Q: The target is the cadmium, zinc and cobalt-transporting ATPase from Campylobacter, possibly just one domain of it.
Target sequence: MCKKFTLKNLECANCASKMEEQISKINGVQSVSINFITTKMKLNYDENMEDEILNRCQSIISKIEPNTIMEIL
Starting nanobody, the first parent sequence: QVQLQESGGGLVQPGGSLRLSCAASGSIYSNDVVGWYRQAPGKQREPVAISPTPDDIRYAEPVKGRFTISRDNAQNKVYLQMNSLKPEDTAVYYCWLWIARSARASWGQGTQVTVSS

The two are predicted to dock like this:
Amino acid sequence: MCKKFTLKNLECANCASKMEEQISKINGVQSVSINFITTKMKLNYDENMEDEILNRCQSIISKIEPNTIMEIL
Amino acid sequence: QVQLQESGGGLVQPGGSLRLSCAASGSIYSNDVVGWYRQAPGKQREPVAISPTPDDIRYAEPVKGRFTISRDNAQNKVYLQMNSLKPEDTAVYYCWLWIARSARASWGQGTQVTVSS
């Protein structure tokens, strides 16, 4: 499954890099790309684990930059 | 879409306590991310407490030790216990829920908390 998201209120480039690194380690995530300039995230993942993966993504994002909210495009 | 409604705000003296409640129109699951944000006049909305799971909670530094987030999934409610309130805590407080099923946040309408002598 491939989905694209906006990371609302993403304001820290180093935070975006940390998010990308940690999200890439989630079980079932095949690839992740966060573009700091456009604030877009592209995620390829196992659709059978979607709810767990997406919850974990937002959890990681919230720990790194609490004002940043992931929303589906 | 889950709708959220806050209650429990009001005027309180410094050192006082308030308990905010947030009622959700649908089920809150253990793996939903819940939180409380606040916005003071002239400032950006900021996180106060974020709970990605019931056992994983983060507080903003100014409120650590004074505020406690909790949830009651059986009643579809989220709470914020605010103790030792300070004038700096004056803000509109918003309940927030991030739902994996829709990949979207839901925000409450906000409840005013005013800490003033």
Structures and binding outcomes alike are computed here; none of them is a measurement. Residues are numbered straight along each chain. Step 1 makes two swaps in the binder: asparagine 31 to threonine in CDR1 and tryptophan 96 to valine in CDR3. How does the pair fare?

A: It is less likely to bind, by the model, so the parent sequence stays. The contacts can't say why. The model doesn't settle on a placement for the nanobody either before or after the swaps, so neither residue can be tied to a target residue. Nor can the loss be divided between the two positions.

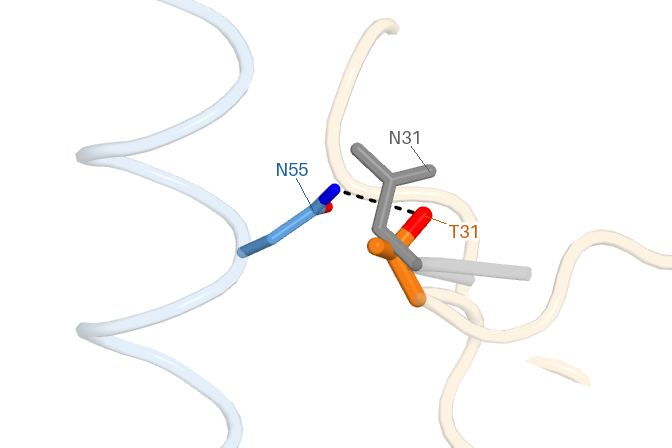
Asparagine 31 to threonine, with target residue Asn55; the old side chain is gray, the new one orange and the target blue. In every panel, a dashed line is a polar contact in that particular model; a bond that most other predictions lack is treated as absent in the text.

Q: Step 2 goes to the middle of CDR3, with serine 102 to glutamate. What does a negative charge do there?

A: Close to nothing: the predicted effect is neutral, and the swap is not carried forward. Ser102 has no dependable contact to begin with, and Glu102 comes only marginally near the target's Ile72. An acid gains little beside a greasy isoleucine, which may be why the change goes unrewarded.

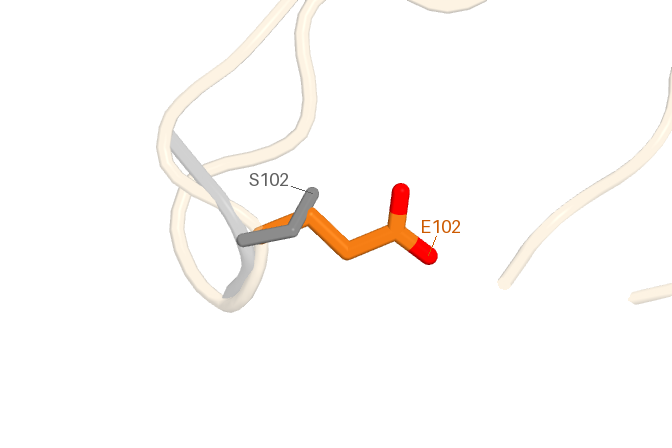
Serine 102 to glutamate, with no target residue close enough to be drawn.

Q: Step 3 pairs aspartate 32 to proline in CDR1 with isoleucine 50 to lysine in CDR2. Does the parent sequence change?

A: No, the pair makes a poorer predicted binder and is dropped. Again there is no trustworthy placement on either side of the comparison, so the contacts offer no explanation. One swap removes a negative charge and the other adds a positive one, but which of them matters can't be told from this step.

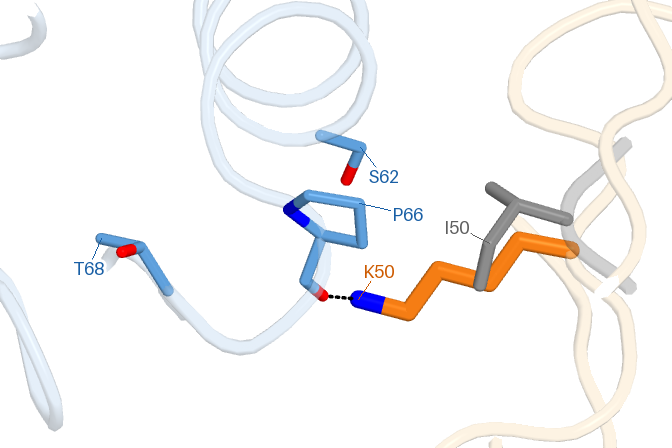
Isoleucine 50 to lysine, with target residues Ser62, Pro66 and Thr68.

Q: Step 4 takes tryptophan 96 to valine by itself, without the CDR1 swap that came with it in step 1. What does that show?

A: The predicted effect is negative, so Trp96 stays. This isolates the position: valine at 96 is enough to lower the prediction without any change at 31. Valine is much smaller than tryptophan and has no aromatic ring, but with no reliable pose, it is unclear what the ring was doing.

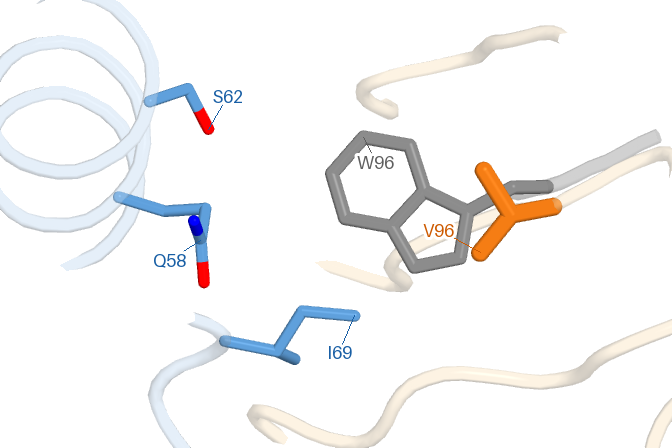
Tryptophan 96 to valine, with target residues Gln58, Ser62 and Ile69.

Q: Step 5 changes two neighbours in CDR3: alanine 103 to threonine and arginine 104 to tyrosine. Is that an improvement?

A: By the model it is less likely to bind, and the parent sequence is kept. No contact can be assigned with confidence to either residue, old or new. The pair trades a tiny side chain for a bulkier one and a charged side chain for an aromatic one, and the step can't separate the two effects.

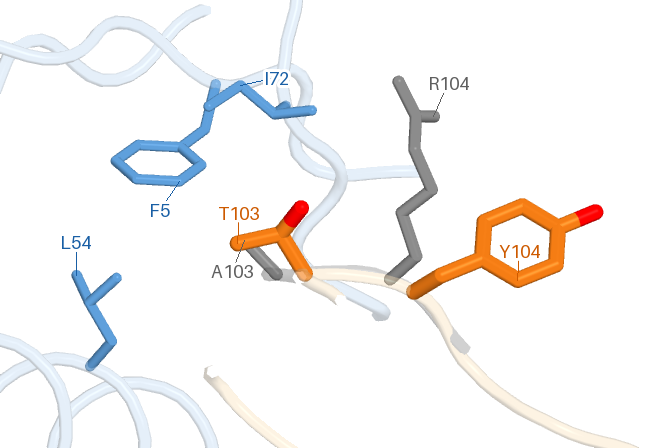
Alanine 103 to threonine and arginine 104 to tyrosine, with target residues Phe5, Leu54 and Ile72.

Q: Step 6 combines proline 52 to tyrosine in CDR2 with serine 102 to threonine in CDR3. What happens?

A: This is a far better predicted binder, and both swaps pass into a new parent sequence. The model now places the nanobody with confidence. Tyr52 lies against the target's Ser59, Ser62 and Lys63, and its backbone hydrogen-bonds to Asn55. Thr102 has only a marginal contact with Ile72. A broad aromatic ring can cover a stretch of helix that proline can't, which is a likely reason, though the two swaps are not tested apart.

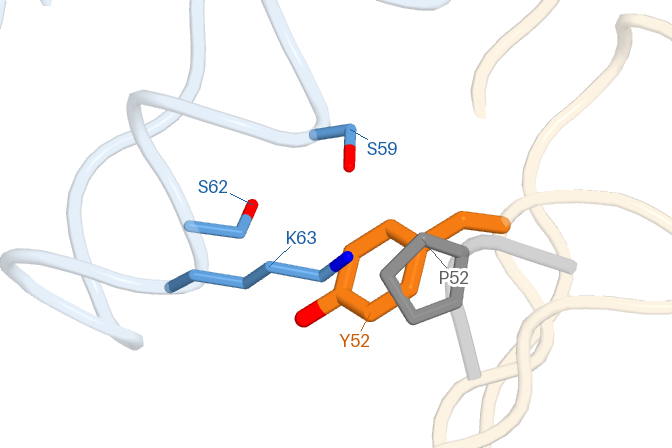
Proline 52 to tyrosine, with target residues Ser59, Ser62 and Lys63.

Q: Step 7 makes four swaps in that new parent: aspartate 32 to tyrosine, tyrosine 52 to phenylalanine, alanine 100 to threonine and arginine 104 to threonine. Do they work together?

A: They do not; the set is much less likely to bind, by the model, and the confident placement disappears. In the parent sequence, Tyr52 covers Ser59, Ser62 and Lys63, and Arg104 rests on Ile72. Asp32 lies at the edge of contact with Asn55, as does Ala100 with Asp51, Leu54 and Asn55. All of that is lost at once, so no single swap can be blamed.

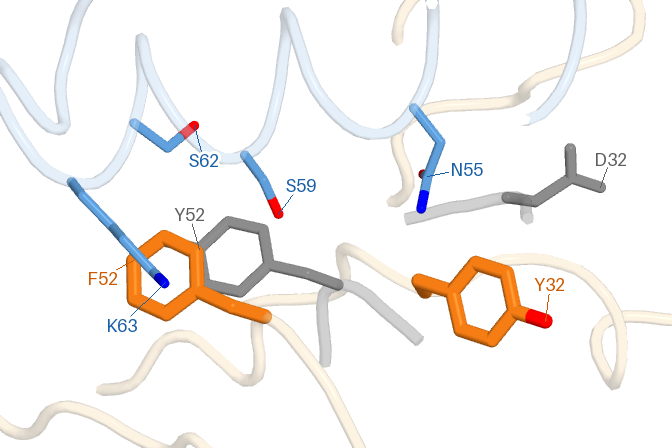
Tyrosine 52 to phenylalanine and aspartate 32 to tyrosine, with target residues Asn55, Ser59, Ser62 and Lys63.

Q: Step 8 tries aspartate 56 to tyrosine in CDR2 and tryptophan 98 to arginine in CDR3. What were those residues doing, and does the pair succeed?

A: The predicted effect is strongly negative, and the parent sequence stands. Asp56 forms a salt bridge with the target's Lys63. Trp98 packs against Leu54, Gln58 and Met70, and hydrogen-bonds to Gln58 and to the backbone of Met70. With both replaced, the model no longer finds a dependable pose. Losing an acid opposite a lysine and putting a charge where a large aromatic sat are both plausible causes, but they are not separated here.

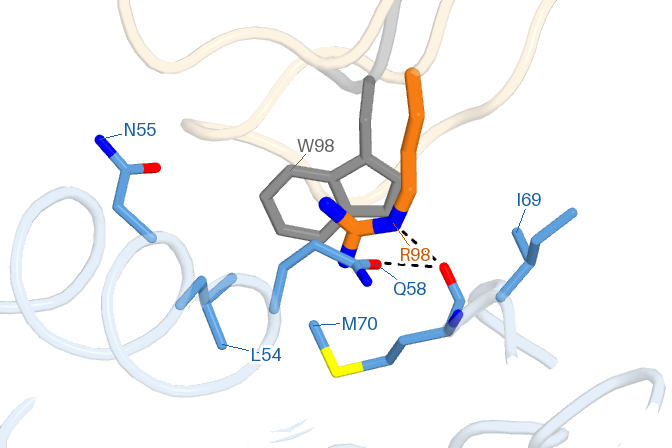
Tryptophan 98 to arginine, with target residues Leu54, Asn55, Gln58, Ile69 and Met70.

Q: Step 9 is a single swap, arginine 104 to asparagine in CDR3. Can a shorter polar residue take over?

A: Not according to the predictions: it is a poorer predicted binder, and Arg104 is retained. The arginine lies along the target's Ile72, while Asn104 gives that up for a marginal contact with Glu71. The likely reason is length, since asparagine has too little side chain to cover the isoleucine.

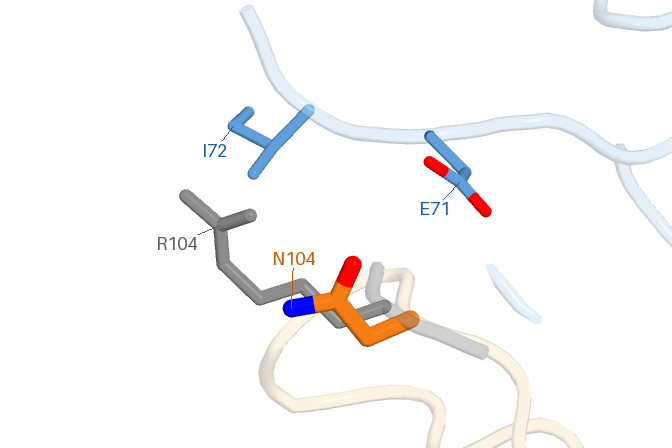
Arginine 104 to asparagine, with target residues Glu71 and Ile72.

Q: Step 10 changes four positions: asparagine 31 to leucine, tryptophan 98 to tyrosine, arginine 104 to leucine and alanine 105 to serine. How does it compare with the parent sequence?

A: Much worse in the model's ranking, so none of the four is kept. Yet many contacts survive. Leu31 still packs on Asp51 and Asn55, adds Glu52, and keeps its backbone hydrogen bond to Asn55. Leu104 still covers Ile72, and Ser105 gains a hydrogen bond to Glu71. Tyr98 keeps its bond to the backbone of Met70 but loses the packing on Leu54 and the hydrogen bond to Gln58. The smaller ring at 98 may contribute, but the contacts don't account for so large a drop.

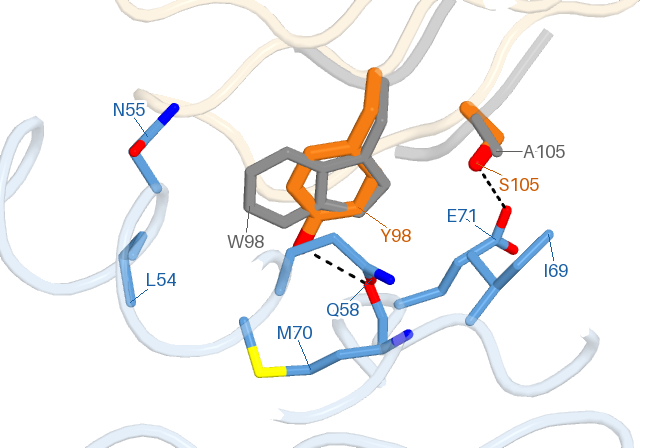
Tryptophan 98 to tyrosine and alanine 105 to serine, with target residues Leu54, Asn55, Gln58, Ile69, Met70 and Glu71.

Q: Step 11 pairs asparagine 31 to serine in CDR1 with threonine 102 to glutamine in CDR3. Does the model favor it?

A: No, it is far less likely to bind, by the model, and the parent sequence is unchanged. Asn31 packs on Asp51 and Asn55. Ser31 loses that packing, though it hydrogen-bonds to Asn55 and keeps the backbone bond there too. Gln102 is as marginal against Ile72 as threonine was. Elsewhere, Tyr52 loses its backbone bond to Asn55, and Ala103 shifts from Phe5 to Ile72. Serine's smaller size may explain part of this, but the swaps are not separated.

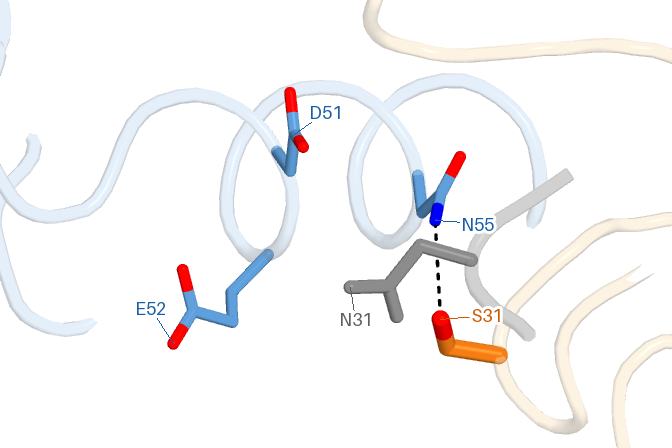
Asparagine 31 to serine, with target residues Asp51, Glu52 and Asn55.

Q: Step 12 is a small change in CDR1, valine 33 to isoleucine. Is one extra carbon noticeable?

A: It is: this is a better predicted binder, and Ile33 joins the parent sequence. Val33 only grazes Asn55 and Gln58, whereas Ile33 packs properly on Gln58. The slightly larger side chain probably fills space that valine leaves open. As the only swap in the step, it can take the credit for the predicted gain.

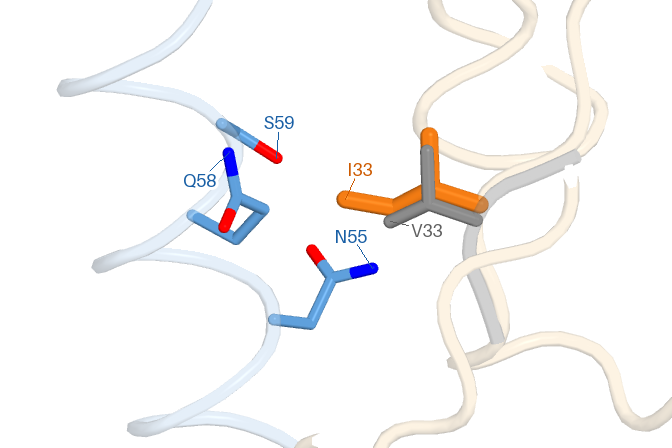
Valine 33 to isoleucine, with target residues Asn55, Gln58 and Ser59.

Q: Step 13 makes four swaps: tyrosine 52 to phenylalanine, tryptophan 96 to leucine, arginine 101 to leucine and alanine 103 to serine. What is the verdict?

A: The predicted effect is positive, and all four enter the parent sequence. Phe52 keeps every contact Tyr52 had, so the ring seems to matter more than the hydroxyl. Leu101 now packs on Asp51, which Arg101 merely approached. Ser103 keeps the packing on Phe5 and the backbone-to-backbone hydrogen bond with Ile72. There are losses too: Leu96 has only a slight hold on Ile69, Trp107 leaves Ile69, and Ala100 leaves Asp51. The contacts don't clearly explain the gain, and no one swap earns it.

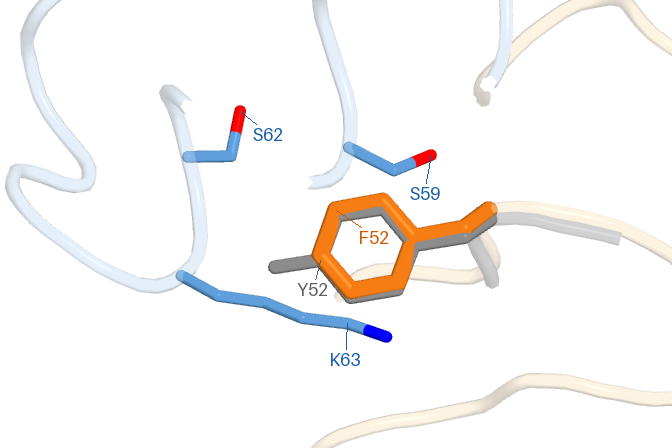
Tyrosine 52 to phenylalanine, with target residues Ser59, Ser62 and Lys63.

Q: Step 14 returns to CDR2 with phenylalanine 52 to valine alone. Will any greasy side chain do at this position?

A: It seems not, because this is a far poorer predicted binder, and Phe52 stays. Val52 keeps the backbone hydrogen bond to Asn55 and the packing on Ser59, but no longer covers Ser62 or Lys63. Nearby, Asp56 loses its salt bridge with Lys63, and Arg58 leaves Lys63 to hydrogen-bond with Ser59. Valine is probably too small to span the patch that an aromatic ring covers.

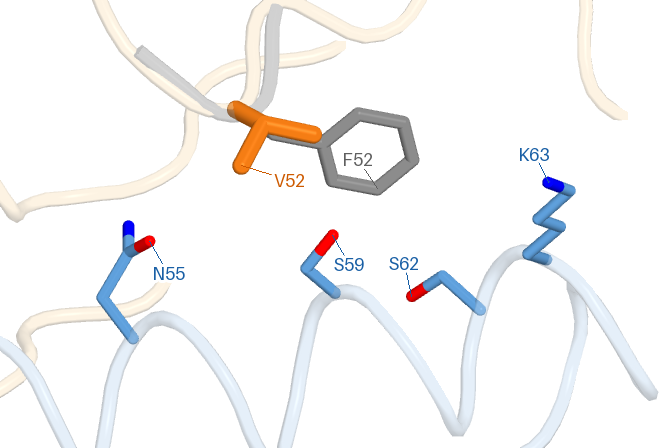
Phenylalanine 52 to valine, with target residues Asn55, Ser59, Ser62 and Lys63.

Q: Step 15 repeats phenylalanine 52 to valine and adds threonine 102 to valine. Does the second swap make up for the first?

A: There is no sign of it; the pair is much less likely to bind, by the model, and is set aside. Val52 shows the same shrunken contact, and the salt bridge from Asp56 to Lys63 is again missing. Val102 touches Ile72 as lightly as Thr102 did. The binder's Arg58 hydrogen-bonds to Ser59 but also sits close to the target's Arg56, and two like charges that near each other may add to the penalty.

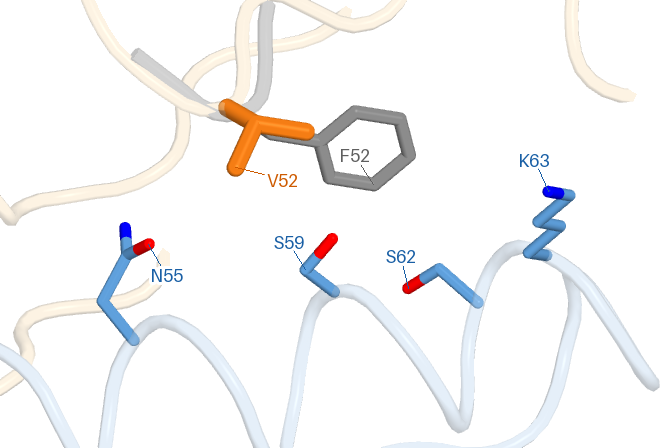
Phenylalanine 52 to valine, with target residues Asn55, Ser59, Ser62 and Lys63.

Q: Step 16 tests the CDR2 acid on its own: aspartate 56 to leucine. How much does the charge matter?

A: Enough to show: the predicted effect is negative, and Asp56 is kept. Its salt bridge with the target's Lys63 is replaced by a glancing contact from Leu56. An uncharged side chain can't pair with the lysine, which is the simplest explanation.

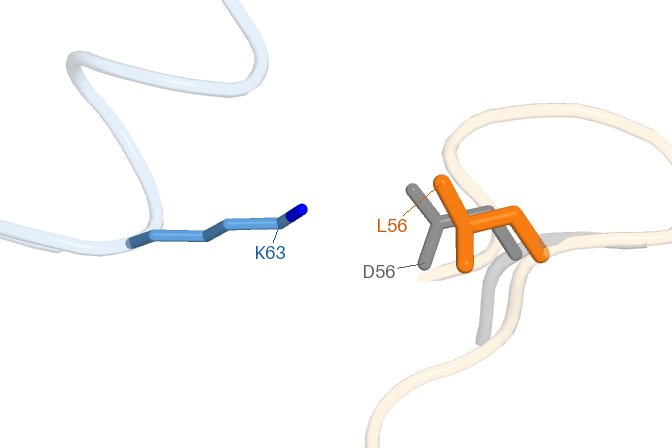
Aspartate 56 to leucine, with target residue Lys63.

Q: Step 17 swaps four contact residues: isoleucine 33 to leucine, phenylalanine 52 to threonine, tryptophan 98 to phenylalanine and serine 103 to alanine. Does the interface hold?

A: It doesn't. The set is a far poorer predicted binder, the model loses its confident placement, and the parent sequence remains. What goes is the packing of Ile33 on Gln58, of Phe52 on Ser59, Ser62 and Lys63, and of Trp98 on Leu54, Gln58 and Met70, along with Ser103's contacts with Phe5 and Ile72. Threonine is small and has no ring, so position 52 is a reasonable suspect, but the step can't prove it.

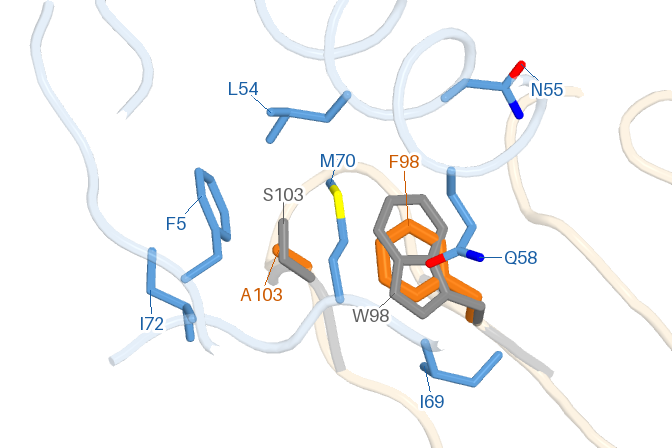
Tryptophan 98 to phenylalanine and serine 103 to alanine, with target residues Phe5, Leu54, Asn55, Gln58, Ile69, Met70 and Ile72.

Q: Step 18 puts a large residue near the end of CDR3: alanine 105 to tyrosine. Does more surface help?

A: The model says otherwise: it is less likely to bind, and Ala105 stays. Tyr105 does pack on Lys8, Ile69 and Glu71, and Leu96, Trp98 and Trp107 pick up packing as well. What disappears is the backbone hydrogen bond from Ala105 to Glu71. That loss may outweigh the added packing, though this is only an inference, since the contact list alone would suggest a gain.

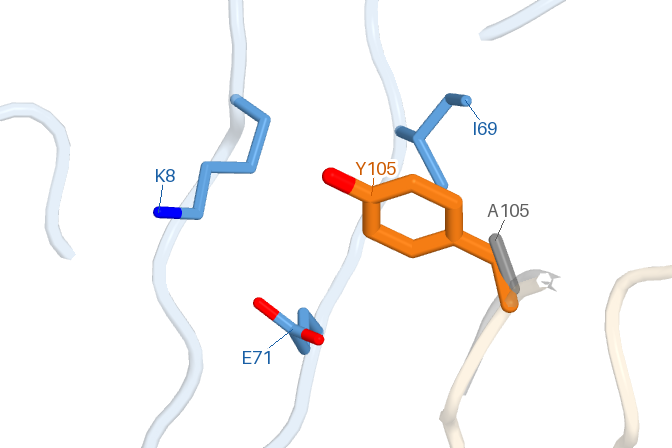
Alanine 105 to tyrosine, with target residues Lys8, Ile69 and Glu71.

Q: Step 19 tries an even larger side chain there, alanine 105 to tryptophan. Is the result any different?

A: It is worse still: the predicted effect is strongly negative, and the swap is rejected. The confident placement vanishes, taking the backbone bond to Glu71 with it. Together with tyrosine's result, this suggests that the space around 105 doesn't suit a bulky side chain.

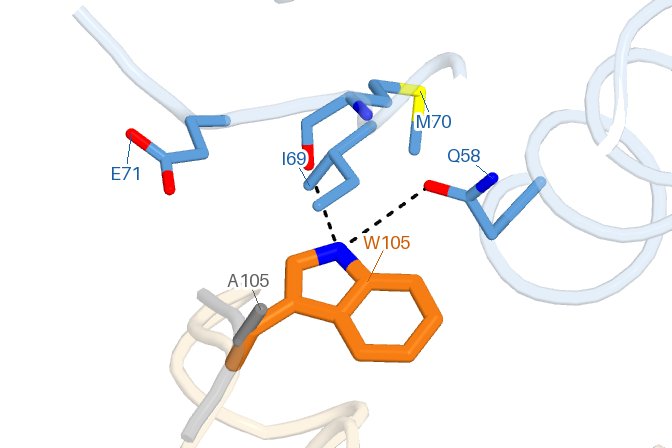
Alanine 105 to tryptophan, with target residues Gln58, Ile69, Met70 and Glu71.

Q: Which design leads at the end, and how does it differ from the start?

A: The parent sequence from step 13 is the overall best, and is predicted to bind far better than the starting nanobody. It carries Ile33, Phe52, Leu96, Leu101, Thr102 and Ser103. Whether it binds in reality is unknown.
Final sequence: QVQLQESGGGLVQPGGSLRLSCAASGSIYSNDIVGWYRQAPGKQREPVAISFTPDDIRYAEPVKGRFTISRDNAQNKVYLQMNSLKPEDTAVYYCLLWIALTSRASWGQGTQVTVSS

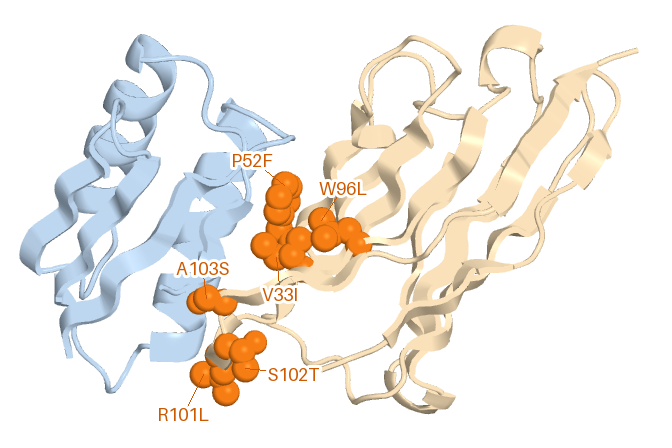
The whole final complex, with the target pale blue, the binder pale orange and the side chains that differ from the start shown as orange spheres.

Q: What, then, does this target want from a binder?

A: The predictions favor an aromatic ring at position 52, lying over Ser59, Ser62 and Lys63. Tyrosine and phenylalanine both appear in leading designs, while valine alone is heavily penalized. Position 56 should carry an acid to pair with Lys63, since leucine there costs predicted binding.

In CDR1, isoleucine at 33 is favored over valine for its packing on Gln58. Asparagine at 31 packs on Asp51 and Asn55 and looks worth keeping, though its replacements were only tried alongside other swaps.

In CDR3, Trp98 fills the area around Leu54, Gln58 and Met70. Arginine, tyrosine and phenylalanine all appear there in losing sets, so keeping tryptophan is sensible but not proven. Position 104 favors a long side chain along Ile72: arginine beats asparagine directly. Position 105 should stay small, with its backbone bonded to Glu71, because tyrosine and tryptophan each lower the prediction.

Other positions are less certain. Leu96, Leu101 and Ser103 arrived together, so their separate worth is unknown, although valine at 96 did poorly in the starting design. Position 102 touches the target only lightly whatever it carries.

The things to avoid are a small side chain at 52, an uncharged one at 56 and bulk at 105. Extra contacts are also no guarantee, as tyrosine 105 shows by adding packing and still ranking lower.